Editing a nanobody against a MarR family regulator

A tryptophan, set in a helix and offering a broad ring to nonpolar side chains, is the most distinctive residue of this site. The target is a MarR family transcriptional regulator from Amycolatopsis, and the binder is a nanobody. All structures and binding effects here are computed; nothing has been made or measured.

Target sequence: MSSERAELVERILGGSRALSTETVMFHTAIAEQGGLSVVESKVADYLARFGPQTPKALSQLSGLAPASITALIDRLVGKGVVARKPHPEDRRKVLIEIDAGMMAAAAPMWDHLVKSVREACERYTEGELETVLRFLADVTAITHESTEMITHGNR

Starting nanobody: QVQLVESGGGLVQPGGSLRLSCVDSRSSSFVLQWNWYRQAPGKERELVAALDIVKRTLYADSVKGRFTISRDNAKNTVYLQMRDLKPEDTAVYYCNLGFDFPFGKSPWGQGTQVTVSS

Predicted complex (target, then binder):
């Protein structure tokens, strides 16, 4: 491996760490603006990404026990972040849905990031963007696997 | 523009199986997240299964244990393996990319019809 290549790889590792720090800071700021805890923000994010979910599905996604997820949903309802609605297939069950008004109110907080990233991408060729996408996929998978090794394979 | 093509639907008896496929027609792109939705007559579209880049899966309660989502990165294709099909599974099935909020919305394709009847 050339010294130039080794230096680039080291810079990529450092850049990945710097990006991770700023991503955490950004999500923390979003949560603070909404008056949400970290866990509440995680659940809201799941609902925004995946649409309406049962409390059972949210318990599985979040890793929270059923009593804890129920209490968290109650807090989110009280904050106007989510609503309970009847399950279309079983009226005894409920779906938790993110509030459309809250989503519309939160969207502007993302505007500068989304616009700026799109503008930054205009400075790259299509081939360069595909390379970046592959790298992001690789690092995401590597980070997930490394986390799993810490939480499940290392006691 | 992303163009997603679903296939593999058909008519099947209760208890039968089908495997749906969805391909992104642009072979050079990576898909970071796949979703399967379905829409029965007179109902809203509902999420059936999701698979993200780190292989986390989400299933609707009504299909959990019967349906399996998977992907083949080399073919840029996602699959929905459906087993023990029930009349309630009758719907048009759509795939999409999970880039809605805060980004944009993935377009919907024409879907693939699954009909479960005796």
């Amino acid at each position: 491996m050339s010294s130039e290549r080794a230096e680039l790889v080291e810079r990529i590792l450092g850049g990945s760490r710097a990006l991770s720090t700023e991503t955490v800071m950004f999500h923390t700021a979003i949560a603070e603006q909404g008056g949400l805890s970290v866990v509440e923000s995680k659940v809201a994010d799941y609902l925004a990404r995946f649409g309406p979910q049962t409390p059972k599905a949210l318990s599985q996604l979040s890793g929270l026990a059923p009593a804890s997820i129920t209490a968290l949903i109650d807090r989110l309802v009280g904050k106007g972040v989510v609503a309970r609605k009847p399950h279309p297939e079983d009226r005894r069950k409920v779906l938790i849905e993110i509030d459309a008004g809250m989503m519309a109110a939160a969207a502007p907080m993302w505007d500068h990031l989304v616009k700026s990233v799109r503008e930054a991408c205009e400075r790259y060729t299509e081939g360069e963007l595909e390379t970046v996408l592959r790298f992001l996929a690789d690092v995401t998978a590597i980070t997930h696997e490394s986390t799993e090794m810490i939480t499940h394979g290392n006691r | 523009q992303v163009q997603l093509v679903e296939s593999g639907g058909g008519l099947v008896q209760p208890g039968g199986s089908l495997r749906l496929s969805c391909v992104d027609s642009r072979s050079s792109s990576f898909v970071l997240q796949w979703n399967w939705y379905r829409q029965a007559p007179g109902k809203e579209r509902e999420l059936v299964a999701a698979l993200d880049i780190v292989k986390r899966t989400l299933y609707a309660d009504s299909v959990k244990g019967r349906f399996t989502i998977s992907r083949d990165n080399a073919k840029n294709t996602v699959y929905l393996q459906m087993r023990d099909l029930k009349p309630e599974d009758t719907a048009v099935y759509y795939c999409n990319l999970g880039f809605d909020f805060p980004f944009g919305k993935s377009p919907w394709g024409q879907g693939t019809q699954v009909t479960v009847s005796s």

Numbering runs sequentially along each chain, not by an antibody scheme. Residues belong to the binder unless marked as the target's. Each candidate is built on, and compared with, the best design so far, called the reference.

The first candidate carries R56W and F101Q. In CDR2, R56 grazes target H144; in CDR3, F101 packs against target M103, A107 and W110, the tryptophan. Predicted binding deteriorates relative to the reference. No reliable pose emerges, so there are no new contacts to explain the loss.

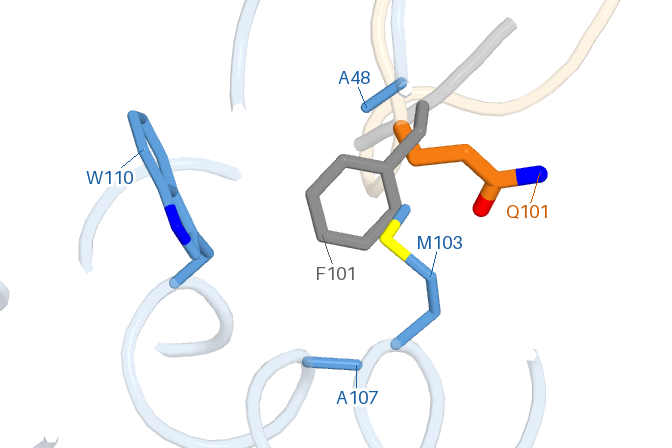
F101Q by target A48, M103, A107 and W110, with the old side chain gray, the new one orange and target residues blue. Here and below, any dashes link polar atoms that lie close in one sampled model; a bond that most other predictions lack is treated as absent in the text.

F101K and P102V replace that same phenylalanine and the proline that rests on target W110. Once they are made, the binder is expected to grip more loosely than the reference. The pose is again uncertain. A charge beside a nonpolar patch could be costly, as could losing the proline's rigidity.

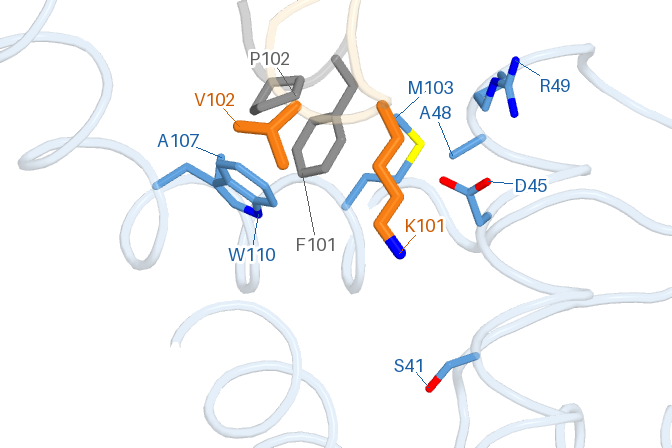
F101K and P102V near target M103, A107 and W110.

S28D and F30Q alter CDR1, where S28 hydrogen bonds to target E130 and F30 lies against target L133 and R134. In simulations, this variant is predicted to bind about as favorably as the reference, which stays. D28 only brushes target R134 and Q30 target A137, while F99 gains packing on target R49, perhaps in compensation.

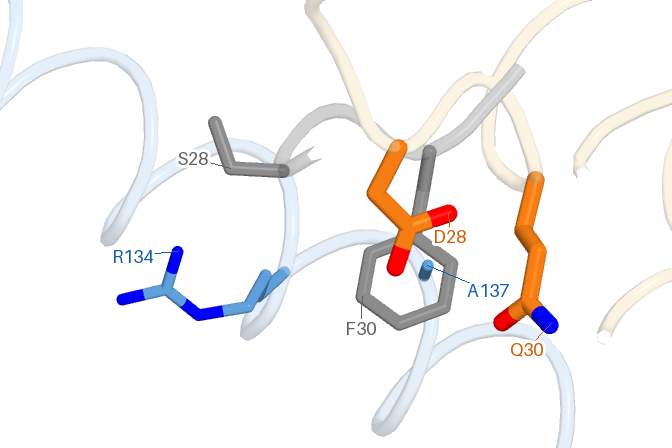
F30Q and S28D by target R134 and A137, with the old binder laid onto the new pose.

Next come N35F, at a CDR1 residue with no steady target contact, and V54L, at a CDR2 valine seated on target T140 and H144. Predicted binding deteriorates sharply. The complex cannot be placed with confidence; extra bulk at either position is a possible cause.

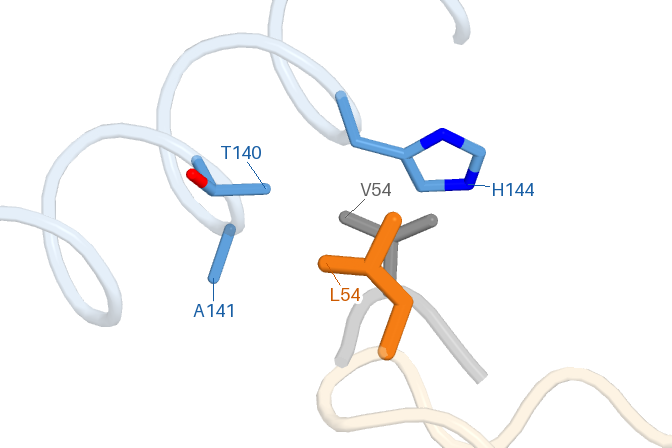
V54L beside target T140, A141 and H144.

L32M changes a CDR1 leucine touching target L133, and A50I a CDR2 alanine touching target F50. With these edits, the binder is expected to grip more tightly, and both enter the reference. M32 reaches target A137 as well as L133. I50 keeps its hold on target F50, though L47 and L58 leave that ring. A flexible methionine and a larger side chain at 50 plausibly fill nonpolar space better.

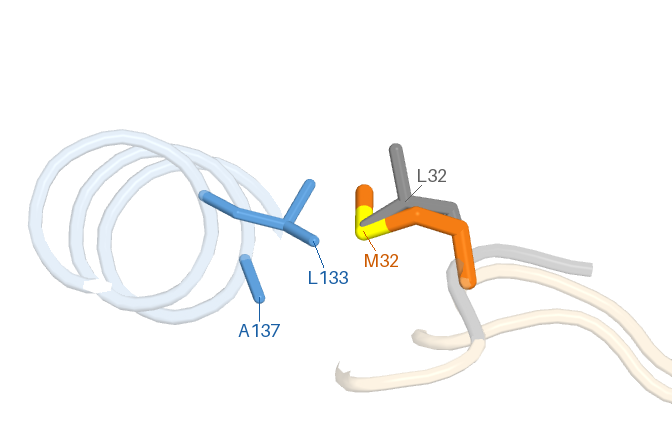
L32M beside target L133 and A137.

V54I and P102Q edit the valine on target T140 and H144 and the proline on target W110. This variant is predicted to bind less favorably than the reference. I54 adds target A141 and Q102 still meets the tryptophan, but F101 loses target A107, and L58 replaces Q33 on target F50. Removing the proline may unsettle CDR3.

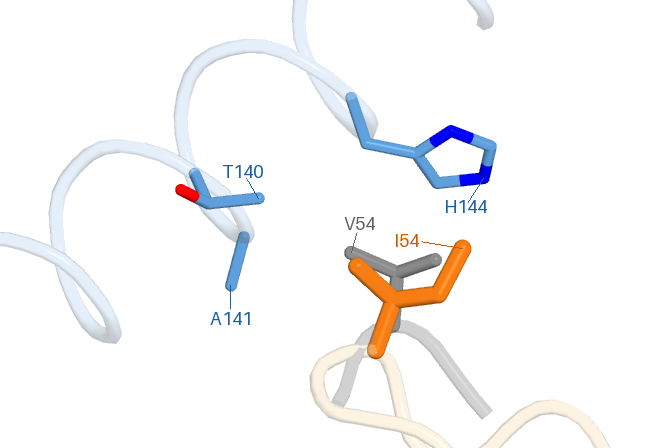
V54I beside target T140, A141 and H144.

S29R and D100H replace peripheral residues: S29 skims target E130, and D100 skims target R49. Predicted binding worsens. H100 packs against target W110, while R29 finds no lasting partner, despite the glutamate near its position. The contacts do not explain the decline.

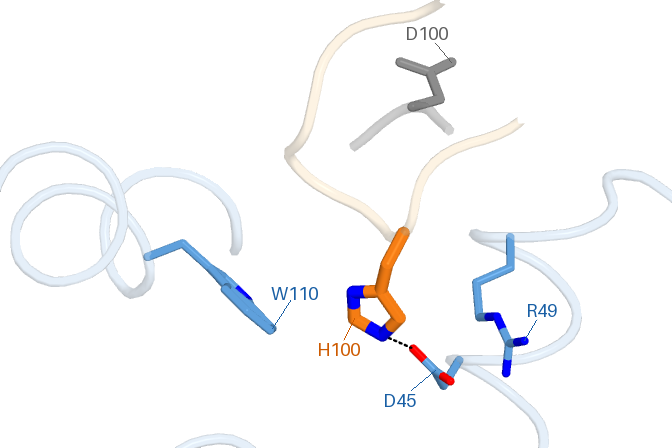
D100H by target D45, R49 and W110, with the old binder laid onto the new pose.

P102N and G104D both fall in CDR3, where P102 sits on target W110 and G104 lightly touches target R118. The expected grip becomes much looser than the reference's. N102 leaves the target, D104 only grazes the arginine, and F101 comes off target M103 and A107. Proline restricts a backbone and glycine permits unusual turns, so replacing both probably disturbs the loop.

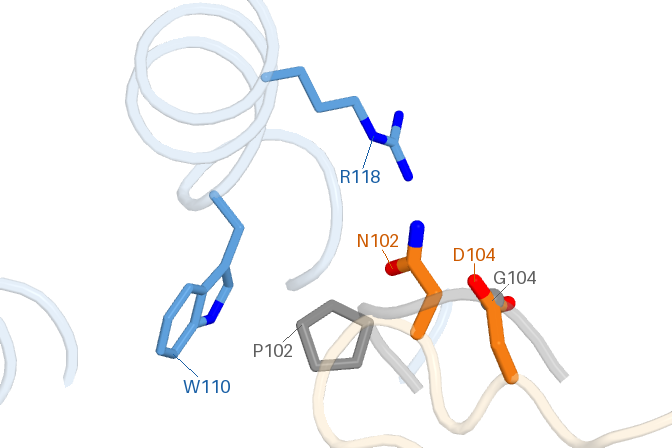
P102N and G104D near target W110 and R118.

S29G and F30Y edit the serine at the edge of target E130 and the phenylalanine now lying on target L133 and A137. Computed binding is about as favorable as before, and neither edit is kept. G29 has no steady contact; Y30 retains the ring's partners and adds target R134. The hydroxyl appears to be tolerated.

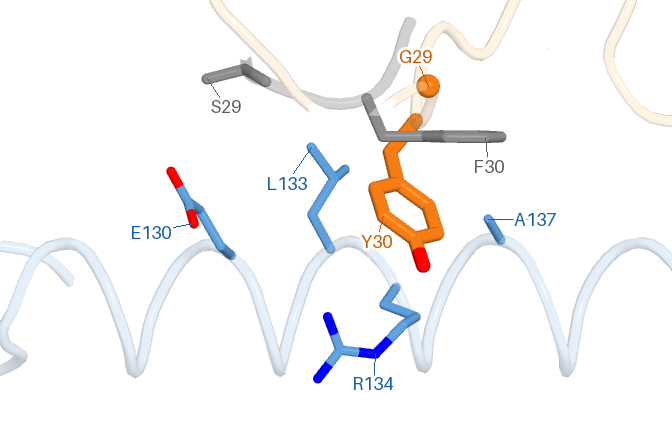
F30Y and S29G near target E130, L133, R134 and A137.

F30V shrinks that phenylalanine on target L133 and A137, and L58I changes a CDR2 leucine against target Y46 and L61. Predicted binding improves, and this candidate becomes the reference. V30 covers target L133 and R134, and I58 target Y46 and F50. Framework D61 gains packing and a hydrogen bond with target H87, and E46 no longer sits near the like charge of target E89, though Q33 leaves target F50. The compact, branched side chains may let the whole binder seat better.

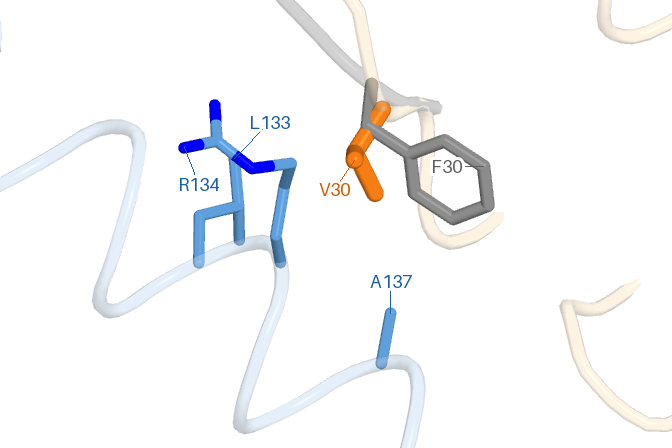
F30V beside target L133, R134 and A137.

R56K and P102G replace the arginine grazing target H144 and the proline on target W110. Once they are made, the predicted grip loosens. K56 just reaches target L61, G102 loses the tryptophan, and F101 slips from target M103 and A107. As with P102N, the neighbor suffers too, suggesting that the proline positions the loop.

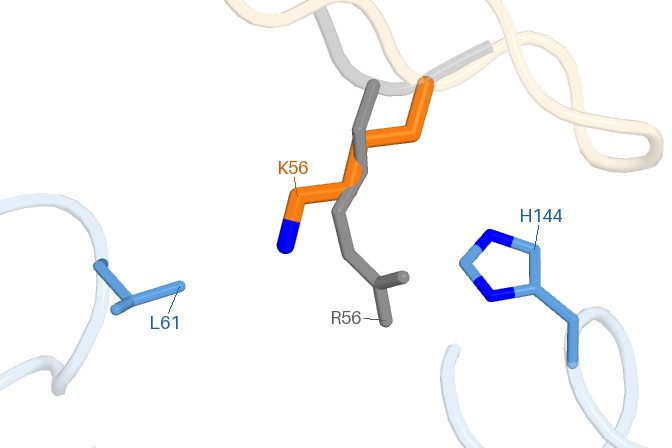
R56K near target L61 and H144.

M32F and V54Q change the methionine on target L133 and A137 and the valine on target T140 and H144. In simulations of the complex, this variant is predicted to bind less favorably than the reference. F32 trades target L133 for L136, Q54 keeps only target H144, I53 loses target T140, and I58 loses target Y46. F103 gains a backbone hydrogen bond to target R118, which apparently cannot offset the disturbed packing.

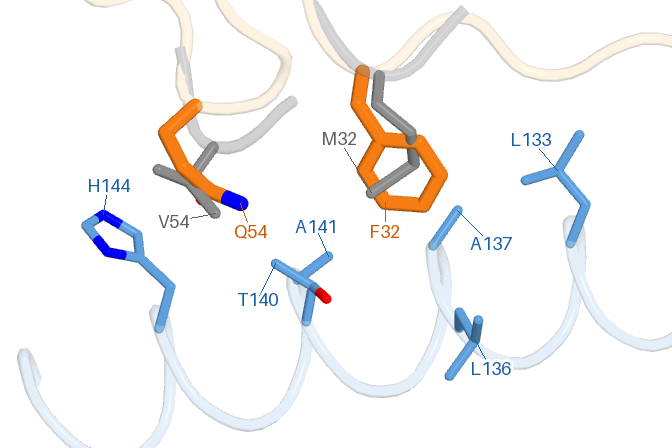
M32F and V54Q along target L133, L136, A137, T140 and H144.

I50F enlarges the isoleucine on target F50, and D100G removes a side chain with no steady contact. Predicted binding improves, so both edits pass into the reference. The binder's F50 now meets the target's F50, and F99 packs on target R49, while I58 leaves target Y46. G100 makes no lasting contact. Ring-to-ring packing may help, or glycine may let F99 settle; the pair does not separate these.

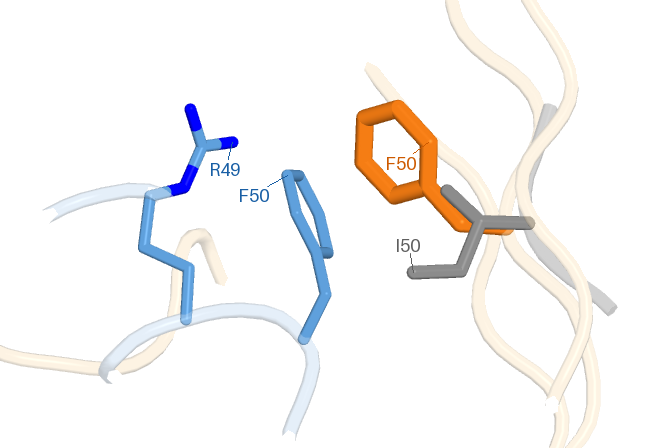
I50F beside target R49 and F50.

V30M and M32V swap two CDR1 residues that share target L133, with V30 also on target R134 and M32 on target A137. The binder is now expected to grip far more loosely. The pose shifts: M30 only brushes target A137, V32 loses contact, L47 and I58 leave target F50, and K64 nears the like charge of target K56. With composition unchanged, placement seems to matter; valine may be too short at 32.

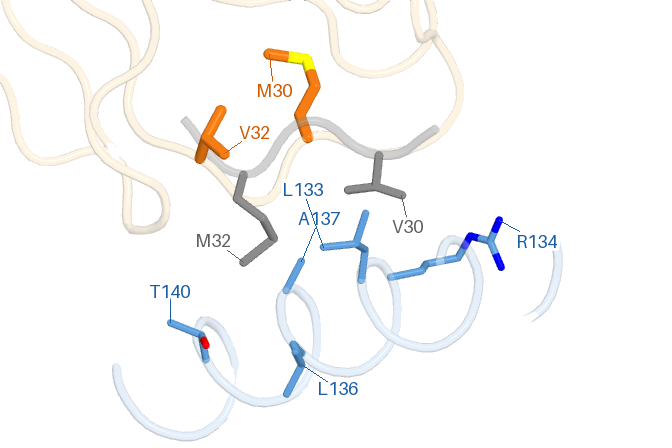
V30M and M32V near target L133, R134 and A137.

S28R and V54Q edit a serine now just grazing target E130 and the valine on target T140 and H144. Computed binding is much less favorable. R28 forms no steady contact. Q54 adds target A141, but I53 loses target A137 and T140, and F99 loses target R49. Glutamine may displace its neighbor, since I53 also lost ground in the earlier V54Q candidate.

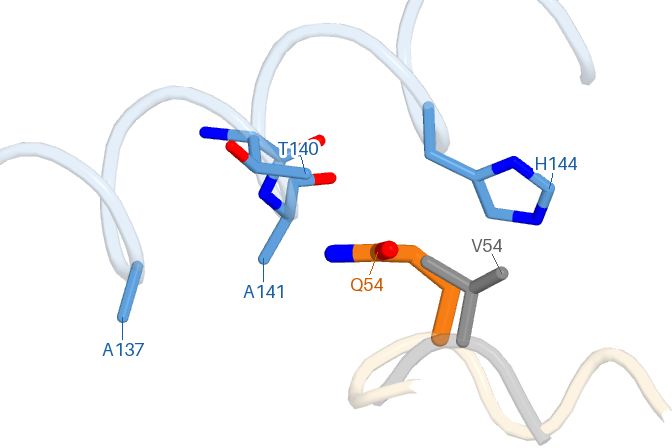
V54Q beside target A137, T140, A141 and H144.

V54L and P102F enlarge the residue on target T140 and H144 and the one on target W110. Predicted binding falls steeply. L54 exchanges target T140 for A141. F102 spreads over target A106, A107 and W110, while F101 leaves target A107 and takes F99's place on target R49. The added bulk seems to displace existing packing.

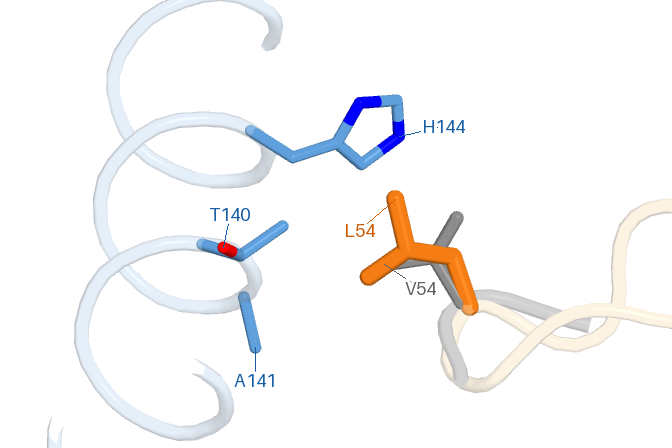
V54L beside target T140, A141 and H144.

Y59L changes a CDR2 tyrosine skimming target Q53, and F101G removes the ring from target A48, M103 and A107. The expected grip stays about as tight, and the reference stands. G101 makes no steady contact and V30 leaves target R134, but the L59 backbone and K64 hydrogen bond to target Q53, and K86 forms a salt bridge with target E89. These polar gains may cover the loss, so F101 is not indispensable.

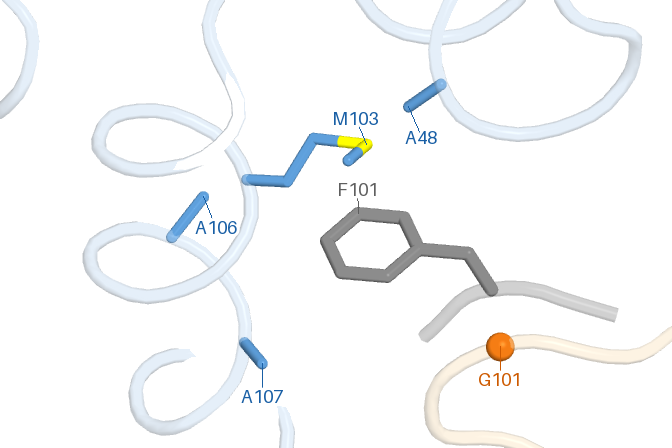
F101G near target A48, M103, A106 and A107.

I58F and P102G replace the isoleucine now on target F50 and L61 and the proline on target W110. This variant is predicted to bind less favorably than the reference. The pose shifts, with F58 on target A57, Q60 and L61, and K43 forming a salt bridge with target E89. G102 disengages and F101 loses its packing, echoing the earlier P102G candidate.

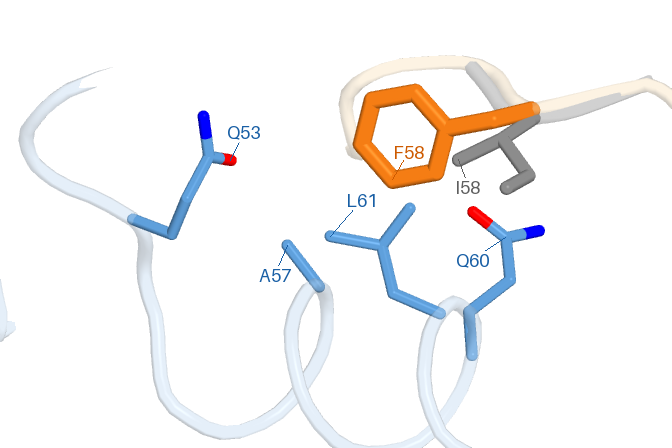
I58F by target Q53, A57, Q60 and L61, with the old binder laid onto the new pose.

The best design overall carries F30V, L32M, A50F, L58I and D100G. It is predicted to bind far better than the start, with a confidently modelled interface.

Final nanobody: QVQLVESGGGLVQPGGSLRLSCVDSRSSSVVMQWNWYRQAPGKERELVAFLDIVKRTIYADSVKGRFTISRDNAKNTVYLQMRDLKPEDTAVYYCNLGFGFPFGKSPWGQGTQVTVSS

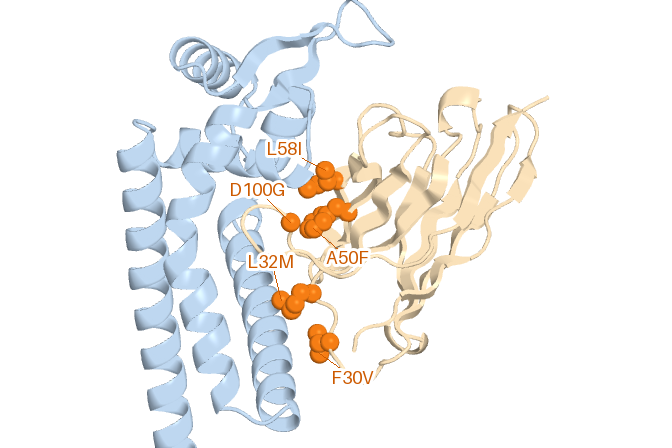
The final complex, target pale blue and binder pale orange, with side chains that differ from the start as orange spheres.

The predictions favor nonpolar side chains of fitting size on three patches, although edits came in pairs and individual credit remains an inference. Along the helix from target L133 to H144, they favor compact V30, flexible M32, and I53 and V54 left alone. Around target F50, they favor an aromatic at binder position 50, flanked by L47 and I58. Around target W110, they favor P102 and F103, with G100 lying between F99 on target R49 and F101 on target A48, M103 and A107.

Polar contacts line the edges: R26 with target E126, S29 with target E130, D61 with target H87 and K64 with target Q60. The predictions argue against replacing P102 or enlarging V54, since every candidate doing either fares worse. They also disfavor valine or phenylalanine at 32, and give no support to arginine at 28 or 29 as a way to reach target E130.